# Minibinder substitutions against a Nocardia SnoaL-like protein

The target is a SnoaL-like domain-containing protein from Nocardia.

Target sequence: MDRVTFEDYLTRHNAGDYRGLAETYFHAEIDIEVSGGVVAHGRDAALTWLATAATQVASTLFAYDLEFDPNGLEVWADLYEWAESRDAGESPFTGPMHPGQIRLTPLRAHYILRGGRFGCIVVERADGPVEIDKPDPTGRENTSVTAPGSARRWSSARNTARTEP

Starting minibinder: NKEELEELMEELKEKIREISKKFRELVEEIMEAAKKLKDNDDDDDDSEEYAKKIAELMEKIAELVLEKRKIAREYMEAVKEIKEEQ

Predicted starting complex, target first:
Amino acid sequence: MDRVTFEDYLTRHNAGDYRGLAETYFHAEIDIEVSGGVVAHGRDAALTWLATAATQVASTLFAYDLEFDPNGLEVWADLYEWAESRDAGESPFTGPMHPGQIRLTPLRAHYILRGGRFGCIVVERADGPVEIDKPDPTGRENTSVTAPGSARRWSSARNTARTEP
Amino acid sequence: NKEELEELMEELKEKIREISKKFRELVEEIMEAAKKLKDNDDDDDDSEEYAKKIAELMEKIAELVLEKRKIAREYMEAVKEIKEEQ
């Protein structure tokens, strides 16, 4: 797999073309793991998982940095998810969201190919800027900084833990 | 007609790359501002300045997200049209 082909994969995700994505890029026996938990096994389950999540949360992926295995069998991706939730919902990659929440989350993803398709995808939250809520309508700093993952200050993630419930 | 759609797809791919490059630049600015915020005391004027900068950068990213989604949908409509002509 090369950069051009991986960018096509991301474009399909960002267009909401989850059927085309699964048919083109997912191995029939694909395993998808997010944050240490298996979220899907098999192409149909992976498609259902993505499509179901998309009814609740609009997820847009940006590639920040990509590393390709010399044999074209693996991709290591530093991604960002921009997630928007109109109602209460769950992002496929970063979990529960409040109504009206916008969240920018650094992700680290590892893609392993089988027969020219993704056979395994492992997604984790990465260290980096904390989650960011919608701008405060009062015009003050991020007053929602007490939310999990968007600590009072961007530099305070260590003291509040990134994913602390 | 097919050739025109393929040219459109290449133009849309180029626009997506341009947006991704701009997104990278904005994220790097956010990371730099967040680092400076971490290095300062919470209640000084510099900390508030960096927090405001991060909020402004997030608004710019929101605009890029809207444009990226629009272009991605246009790309997929072109893909769909090429398949229907086969």
């Amino acid at each position: 797999m090369d950069r051009v082909t991986f960018e096509d994969y991301l474009t399909r995700h960002n267009a909401g073309d989850y059927r085309g994505l699964a048919e083109t890029y997912f191995h029939a026996e694909i395993d998808i793991e997010v944050s240490g938990g298996v979220v899907a096994h098999g192409r149909d389950a992976a498609l259902t998982w993505l499509a179901t999540a998309a009814t609740q949360v609009a997820s847009t992926l940006f590639a920040y940095d990509l590393e390709f295995d010399p044999n074209g069998l693996e991709v290591w991706a530093d991604l960002y998810e921009w997630a928007e939730s109109r109602d209460a919902g769950e992002s496929p990659f970063t979990g529960p969201m409040h109504p009206g929440q916008i969240r920018l989350t650094p992700l680290r993803a590892h893609y392993i190919l089988r027969g020219g398709r993704f056979g395994c995808i492992v997604v984790e939250r990465a260290d980096g800027p904390v989650e960011i809520d919608k701008p405060d309508p009062t015009g003050r700093e991020n007053t929602s900084v007490t939310a999990p993952g968007s600590a009072r200050r961007w530099s305070s993630a260590r003291n509040t833990a990134r994913t602390e419930p | 007609n097919k050739e025109e759609l393929e040219e459109l797809m290449e133009e849309l791919k180029e626009k997506i790359r341009e947006i991704s490059k701009k997104f990278r630049e904005l994220v790097e600015e956010i990371m730099e501002a967040a680092k400076k915020l971490k290095d300062n005391d919470d209640d000084d004027d510099d900390s508030e300045e960096y927090a405001k900068k991060i909020a402004e950068l997030m608004e710019k990213i929101a605009e890029l997200v809207l444009e990226k989604r629009k272009i991605a949908r246009e790309y997929m409509e072109a893909v769909k049209e090429i398949k229907e002509e086969q």

All structures and outcomes here come from computational prediction, and none is measured in an experiment.

Candidate 1. R24N and A55L are applied to the starting design. In the binder's first helix, Arg24 lies against target Tyr64 and hydrogen-bonds to its backbone; in the second, Ala55 has no stable contact. Predicted binding improves, and this becomes the current lead. Asn24 stays against Tyr64 but bonds to the backbone of target Ala63, while Leu55 grazes target Ile132. Binder Glu28 lets go of Tyr64. A short amide may suit this strand edge, though either substitution could explain the gain.

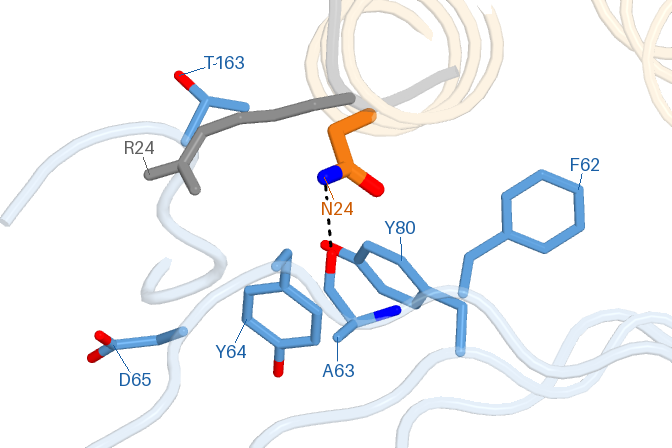
R24N near target Ala63 and Tyr64, with the old side chain gray, the new one orange and target residues blue. Dashes in these pictures mark polar contacts in a single prediction; the text counts only contacts that most of the models share.

Candidate 2. I54L alters a second-helix residue that only brushes target Ile132. The model says it weakens the interface, so the current lead stays. Leu54 settles against target Val145, a reasonable hydrophobic pairing, and the contacts do not explain the loss.

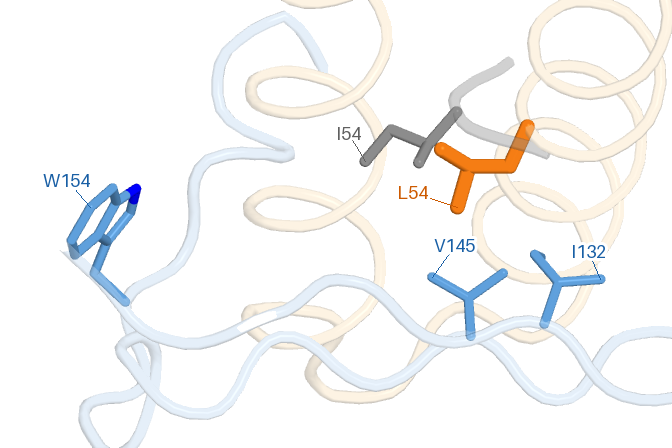
I54L with target Ile132, Val145 and Trp154.

Candidate 3. I61Y replaces a second-helix isoleucine that rests on target Trp82. The substitution is predicted to hurt binding severely and is dropped. The model cannot place this binder reliably, so no new contacts can be read. A plausible inference is that tyrosine's large ring does not fit beside Trp82.

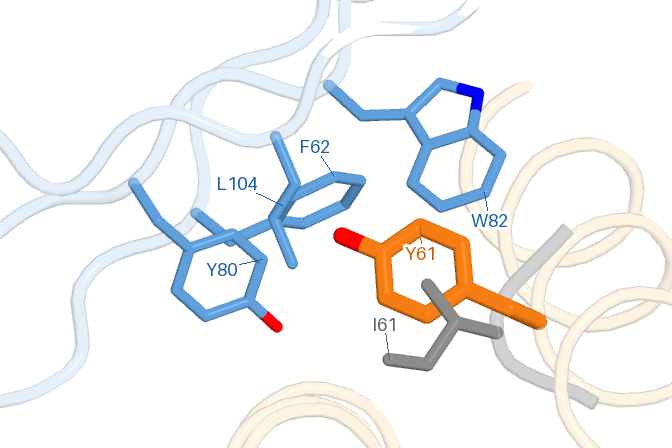
I61Y with target Phe62, Tyr80, Trp82 and Leu104.

Candidate 4. The substitutions are K13Q, V27L and R73Y. Binder Lys13 grazes target Val4, Val27 sits on target Tyr80 and Leu104, and Arg73 touches target Ala15. Relative to the current lead, the predicted interaction is neither stronger nor weaker, and none is kept. The pose shifts: Gln13 hydrogen-bonds to target Thr11, Leu27 trades Leu104 for target Tyr64, and Tyr73 stays on Ala15. Binder Asn24 loses its backbone bond, so gains and losses may cancel.

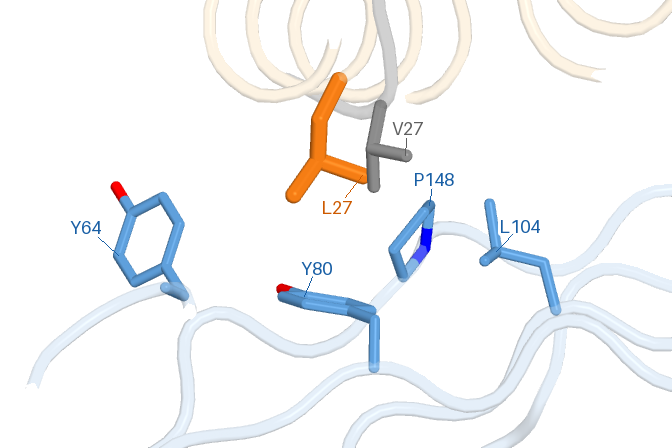
V27L with target Tyr64, Tyr80 and Leu104.

Candidate 5. L55F enlarges a binder residue in light contact with target Ile132. In prediction, the variant performs on par with the current lead, and Leu55 stays. Phe55 finds no lasting partner, which suggests that the extra hydrophobic area goes unused.

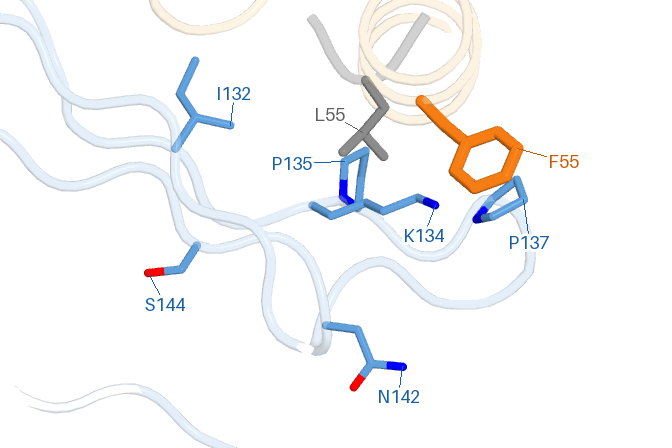
L55F with target Ile132, Lys134 and Pro135.

Candidate 6. F23I is paired with M76L. Binder Phe23 lies against target Phe62 and Tyr80, and Met76, late in the second helix, against target Arg12, Ala15 and Asp17. When the pair is modeled, the complex is essentially unaffected, and the current lead stands. Ile23 keeps only Phe62, Leu76 gives up Arg12, and binder Lys68 loses a hydrogen bond to the backbone of target Leu61. Apparently other hydrophobic side chains can serve at both positions.

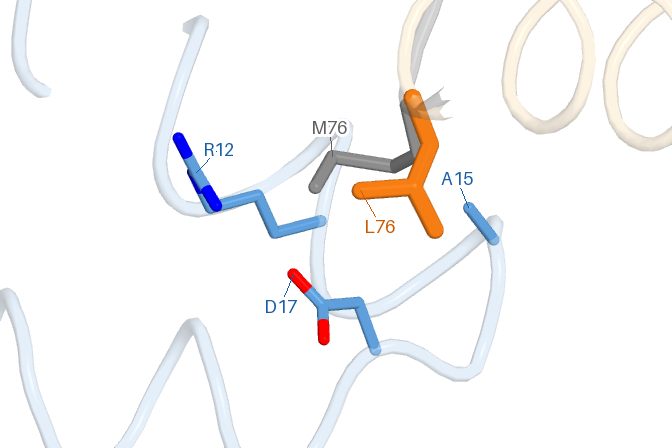
M76L with target Arg12, Ala15 and Asp17.

Candidate 7. E28L comes with A72Q. Binder Glu28 has no persistent contact in the current lead, while Ala72 fits against target Asn14 and Ala15. Predicted binding worsens, and both are discarded. Leu28 skims target Tyr80, and Gln72 leans on target Thr11 and Asn14. Binder Glu59 even gains a salt bridge to target Arg140, so the contacts offer no clear explanation. Glutamine may crowd the target helix, but neither substitution is tested alone.

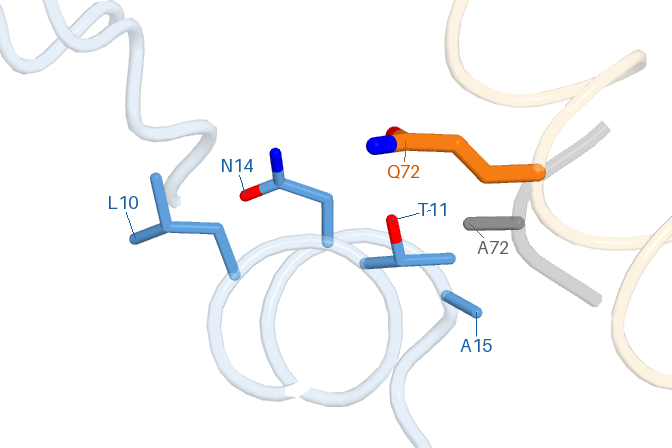
A72Q with target Thr11, Asn14 and Ala15.

Candidate 8. I16R changes a first-helix residue that just reaches target Thr11. The model says it strengthens the interface, making this the current lead. Arg16 lies along target Glu7, forms salt bridges with Glu7 and Asp8, and hydrogen-bonds to Thr11. Its long, positively charged side chain likely suits this acidic helix face, where isoleucine offers no polar group. The gain comes despite binder Arg17 losing its own bridge to Glu7 and Asn24 its backbone bond.

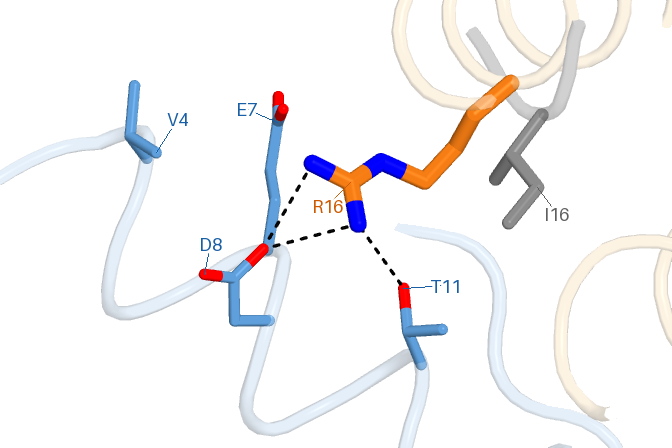
I16R with target Glu7, Asp8 and Thr11.

Candidate 9. K13R, V27A and K68M enter together. Binder Lys13 brushes target Val4 and Asp8, Val27 contacts target Tyr64 and Tyr80, and Lys68 rests on target Phe62. The set is predicted to help binding, and all three pass into the current lead. Arg13 remains peripheral, Ala27 sits on Tyr80 and target Leu104, and Met68 stays on Phe62. Binder Phe23 now reaches target Trp82, and Asn24 recovers its backbone bond. Alanine may let the helix settle closer, and methionine removes a charge beside an aromatic ring, but their contributions cannot be separated.

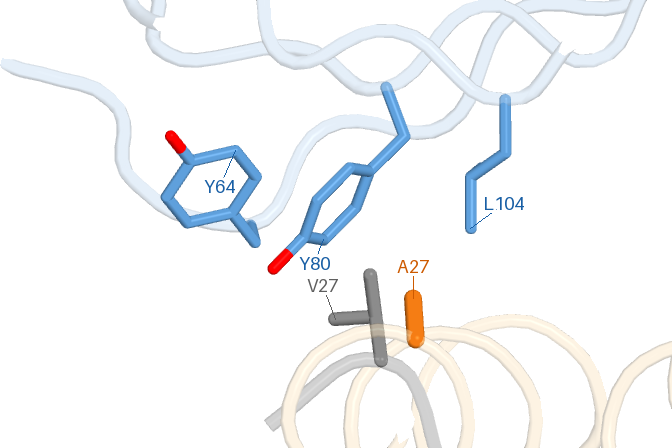
V27A with target Tyr64, Tyr80 and Leu104.

Candidate 10. A34H accompanies M76V. Ala34, late in the binder's first helix, touches target Pro148, and Met76 covers target Thr11, Arg12 and Ala15. The computed interaction is no stronger or weaker than that of the current lead, which stays. His34 contacts target Val130 instead, Val76 meets Ala15 and target Asp17, and binder Arg13 gains a salt bridge to target Asp8. Both positions seem able to exchange partners at little cost.

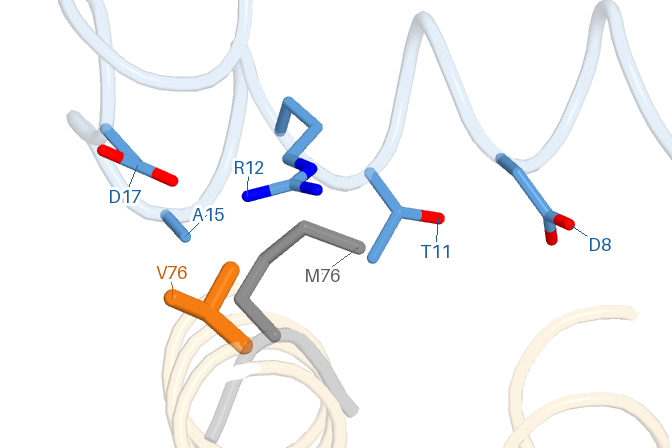
M76V with target Thr11, Arg12, Ala15 and Asp17.

Candidate 11. A51T, A62G and R73Q all fall in the binder's second helix. Ala51 skims target Val145 and Trp154, Ala62 skims target Trp82, and Arg73 rests on target Ala15. The modeled variant performs level with the current lead and is not adopted. Thr51 presses on Val145, while Gly62 and Gln73 keep their predecessors' contacts. As tyrosine also holds Ala15 from position 73, that contact probably needs no charge.

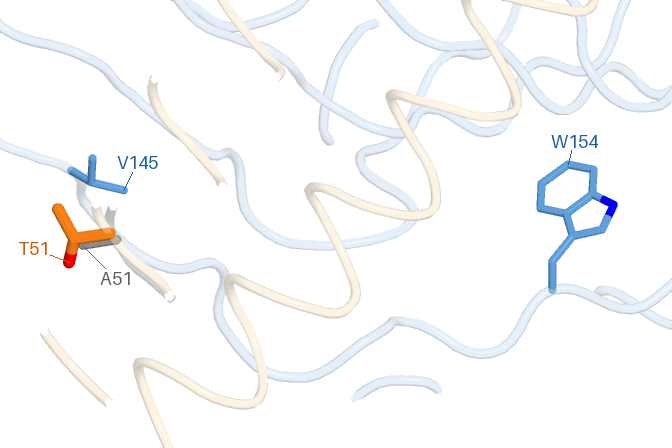
A51T with target Val145 and Trp154.

Candidate 12. R16K is combined with F23P. Binder Arg16 engages target Glu7, Asp8 and Thr11, and Phe23 nestles among target Phe62, Tyr80, Trp82 and Leu104. When these are modeled, the complex is destabilized, so the current lead remains. Lys16 keeps Thr11 but forms neither salt bridge, Pro23 retains only Phe62, and binder Val65 loses that ring. Lysine may lack arginine's reach, and proline, lacking a backbone NH, may distort the helix. Either could account for the decline.

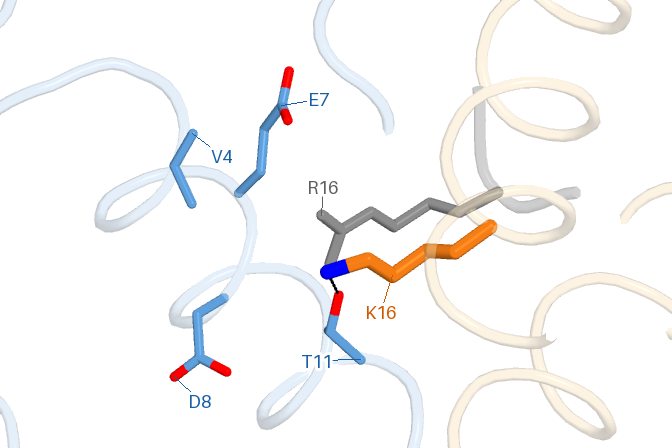
R16K with target Glu7, Asp8 and Thr11.

Candidate 13. K38G removes a side chain at the end of the binder's first helix that grazes target Ala147, Pro148 and Gly149. Predicted binding holds, and the current lead is unchanged. Gly38 still brushes Ala147 and Pro148, suggesting that the lysine contributes little at this loop.

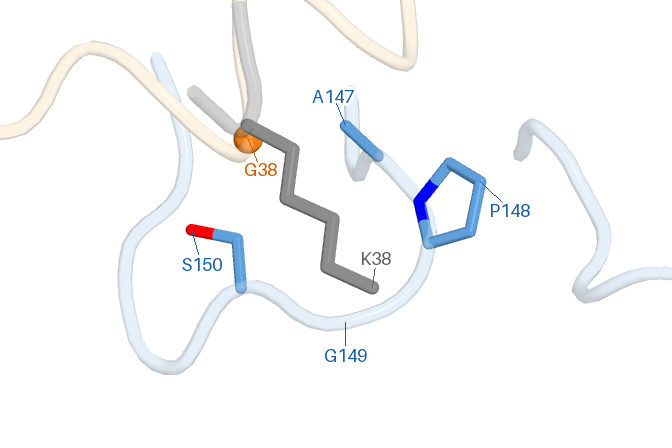
K38G with target Ala147, Pro148 and Gly149.

Candidate 14. A34H is now paired with I61A. Binder Ala34 contacts target Pro148, and Ile61 contacts target Trp82. The model says the interface stays about as strong, and neither is carried forward. His34 again finds target Val130, while Ala61 still touches Trp82. Set beside the tyrosine result, this suggests that position 61 accepts shrinking far more readily than a bulky ring.

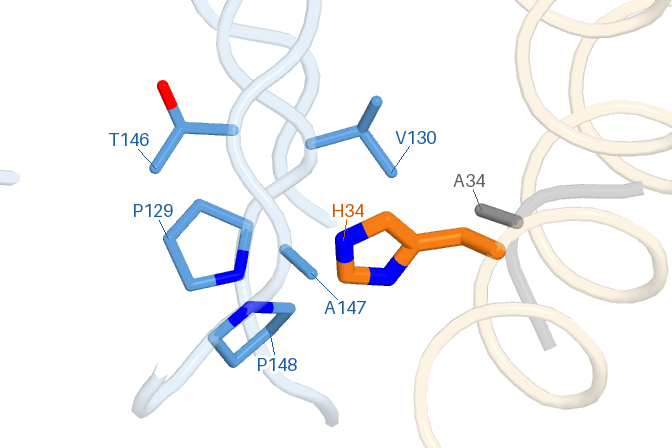
A34H with target Val130, Ala147 and Pro148.

Candidate 15. M31I joins M76V. Met31, in the binder's first helix, spans target Pro106 and Val130, and Met76 lies on target Thr11, Arg12 and Ala15. The pair looks neutral for predicted binding and is set aside. Ile31 keeps only Pro106, and Val76 exchanges Thr11 for target Asp17. Shorter, branched side chains seem to supply enough packing at both sites.

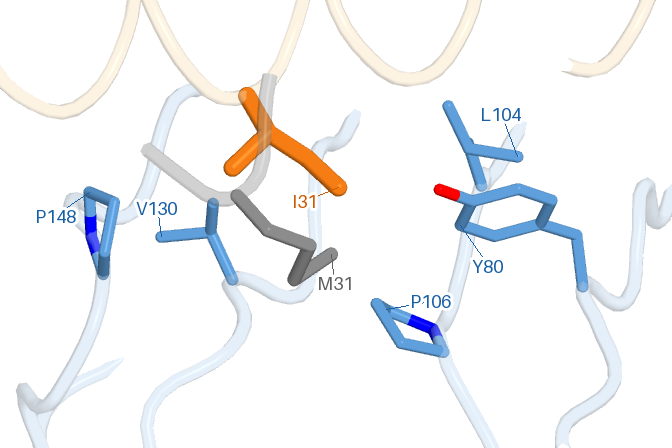
M31I with target Pro106 and Val130.

Candidate 16. M31I and A34H alter neighboring turns of the binder's first helix, where Met31 touches target Pro106 and Val130 and Ala34 touches target Pro148. Relative to the current lead, the predicted interaction is about equal, so nothing is adopted. Ile31 contacts Pro106 and target Tyr80, while His34 takes over Val130. The packing appears redistributed with no net benefit.

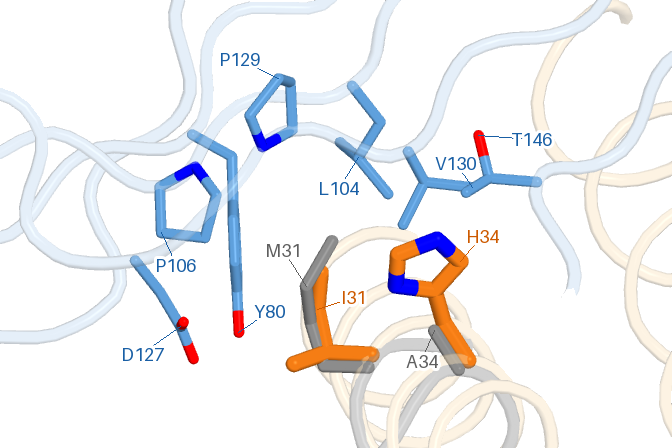
M31I and A34H with target Tyr80, Pro106 and Val130.

Candidate 17. A51T is tested alone, at a binder position that lightly touches target Val145 and Trp154. The variant is computed to perform on par with the current lead, which is retained. Thr51 has no consistent contact this time, so its packing on Val145 in candidate 11 seems incidental. Binder Arg13 bridges to target Asp8, as in several other neutral candidates.

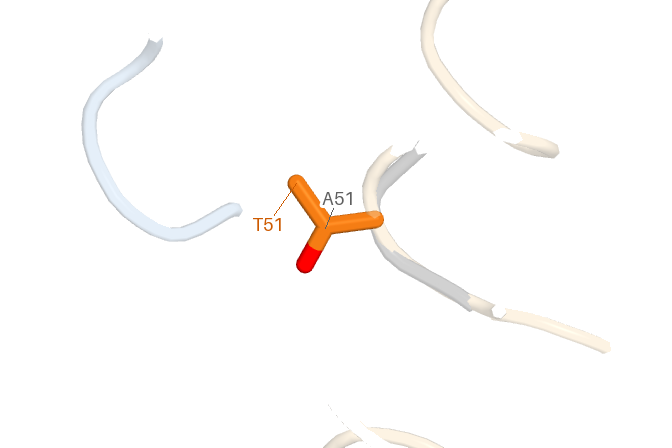
A51T, with the old binder laid onto the new pose and no target residue near enough to draw.

The best design overall is candidate 9, carrying K13R, I16R, R24N, V27A, A55L and K68M. Its interface is modeled with confidence, and its predicted binding is far better than the starting design's.

Final sequence: NKEELEELMEELREKRREISKKFNELAEEIMEAAKKLKDNDDDDDDSEEYAKKILELMEKIAELVLEMRKIAREYMEAVKEIKEEQ

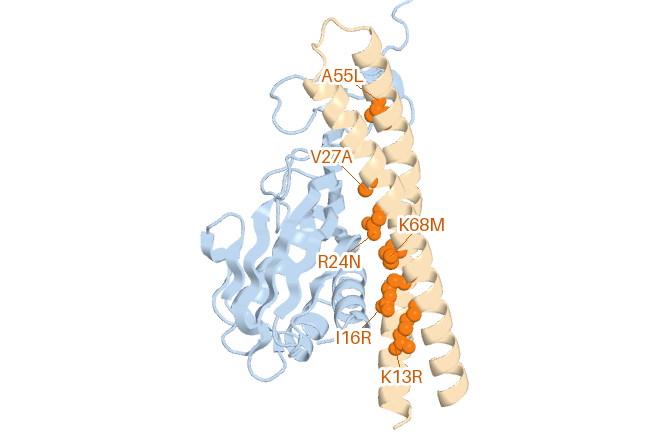
The final complex, with the target pale blue, the binder pale orange and side chains that differ from the start as orange spheres.

Against this target, the predictions favor a binder that pairs charge on the acidic helix with close packing on the aromatic strands. The clearest preference is arginine at binder position 16, facing target Glu7, Asp8 and Thr11, the only gain traced to a single substitution. Binder Tyr75 also hydrogen-bonds to Asp8, and Ala72 and Met76 cover the adjoining helix surface.

Over target Phe62, Tyr80, Trp82 and Leu104, the predictions favor hydrophobic side chains of suitable size: binder Phe23, Ala27, Met58, Ile61, Val65 and Met68. At the margins, binder Asn24 and Arg69 hydrogen-bond to the target's backbone, and Leu55 meets target Ile132 and Val145. Asn24, Ala27, Leu55 and Met68 arrive only in combinations, so their individual value is uncertain. Binder positions 31, 34, 38, 51, 73 and 76 tolerate the replacements tried without predicted gain.

The predictions argue most strongly against tyrosine at binder position 61. They also disfavor leucine at 54, Lys16 together with Pro23, and Leu28 together with Gln72. Added contacts alone do not ensure better predicted binding.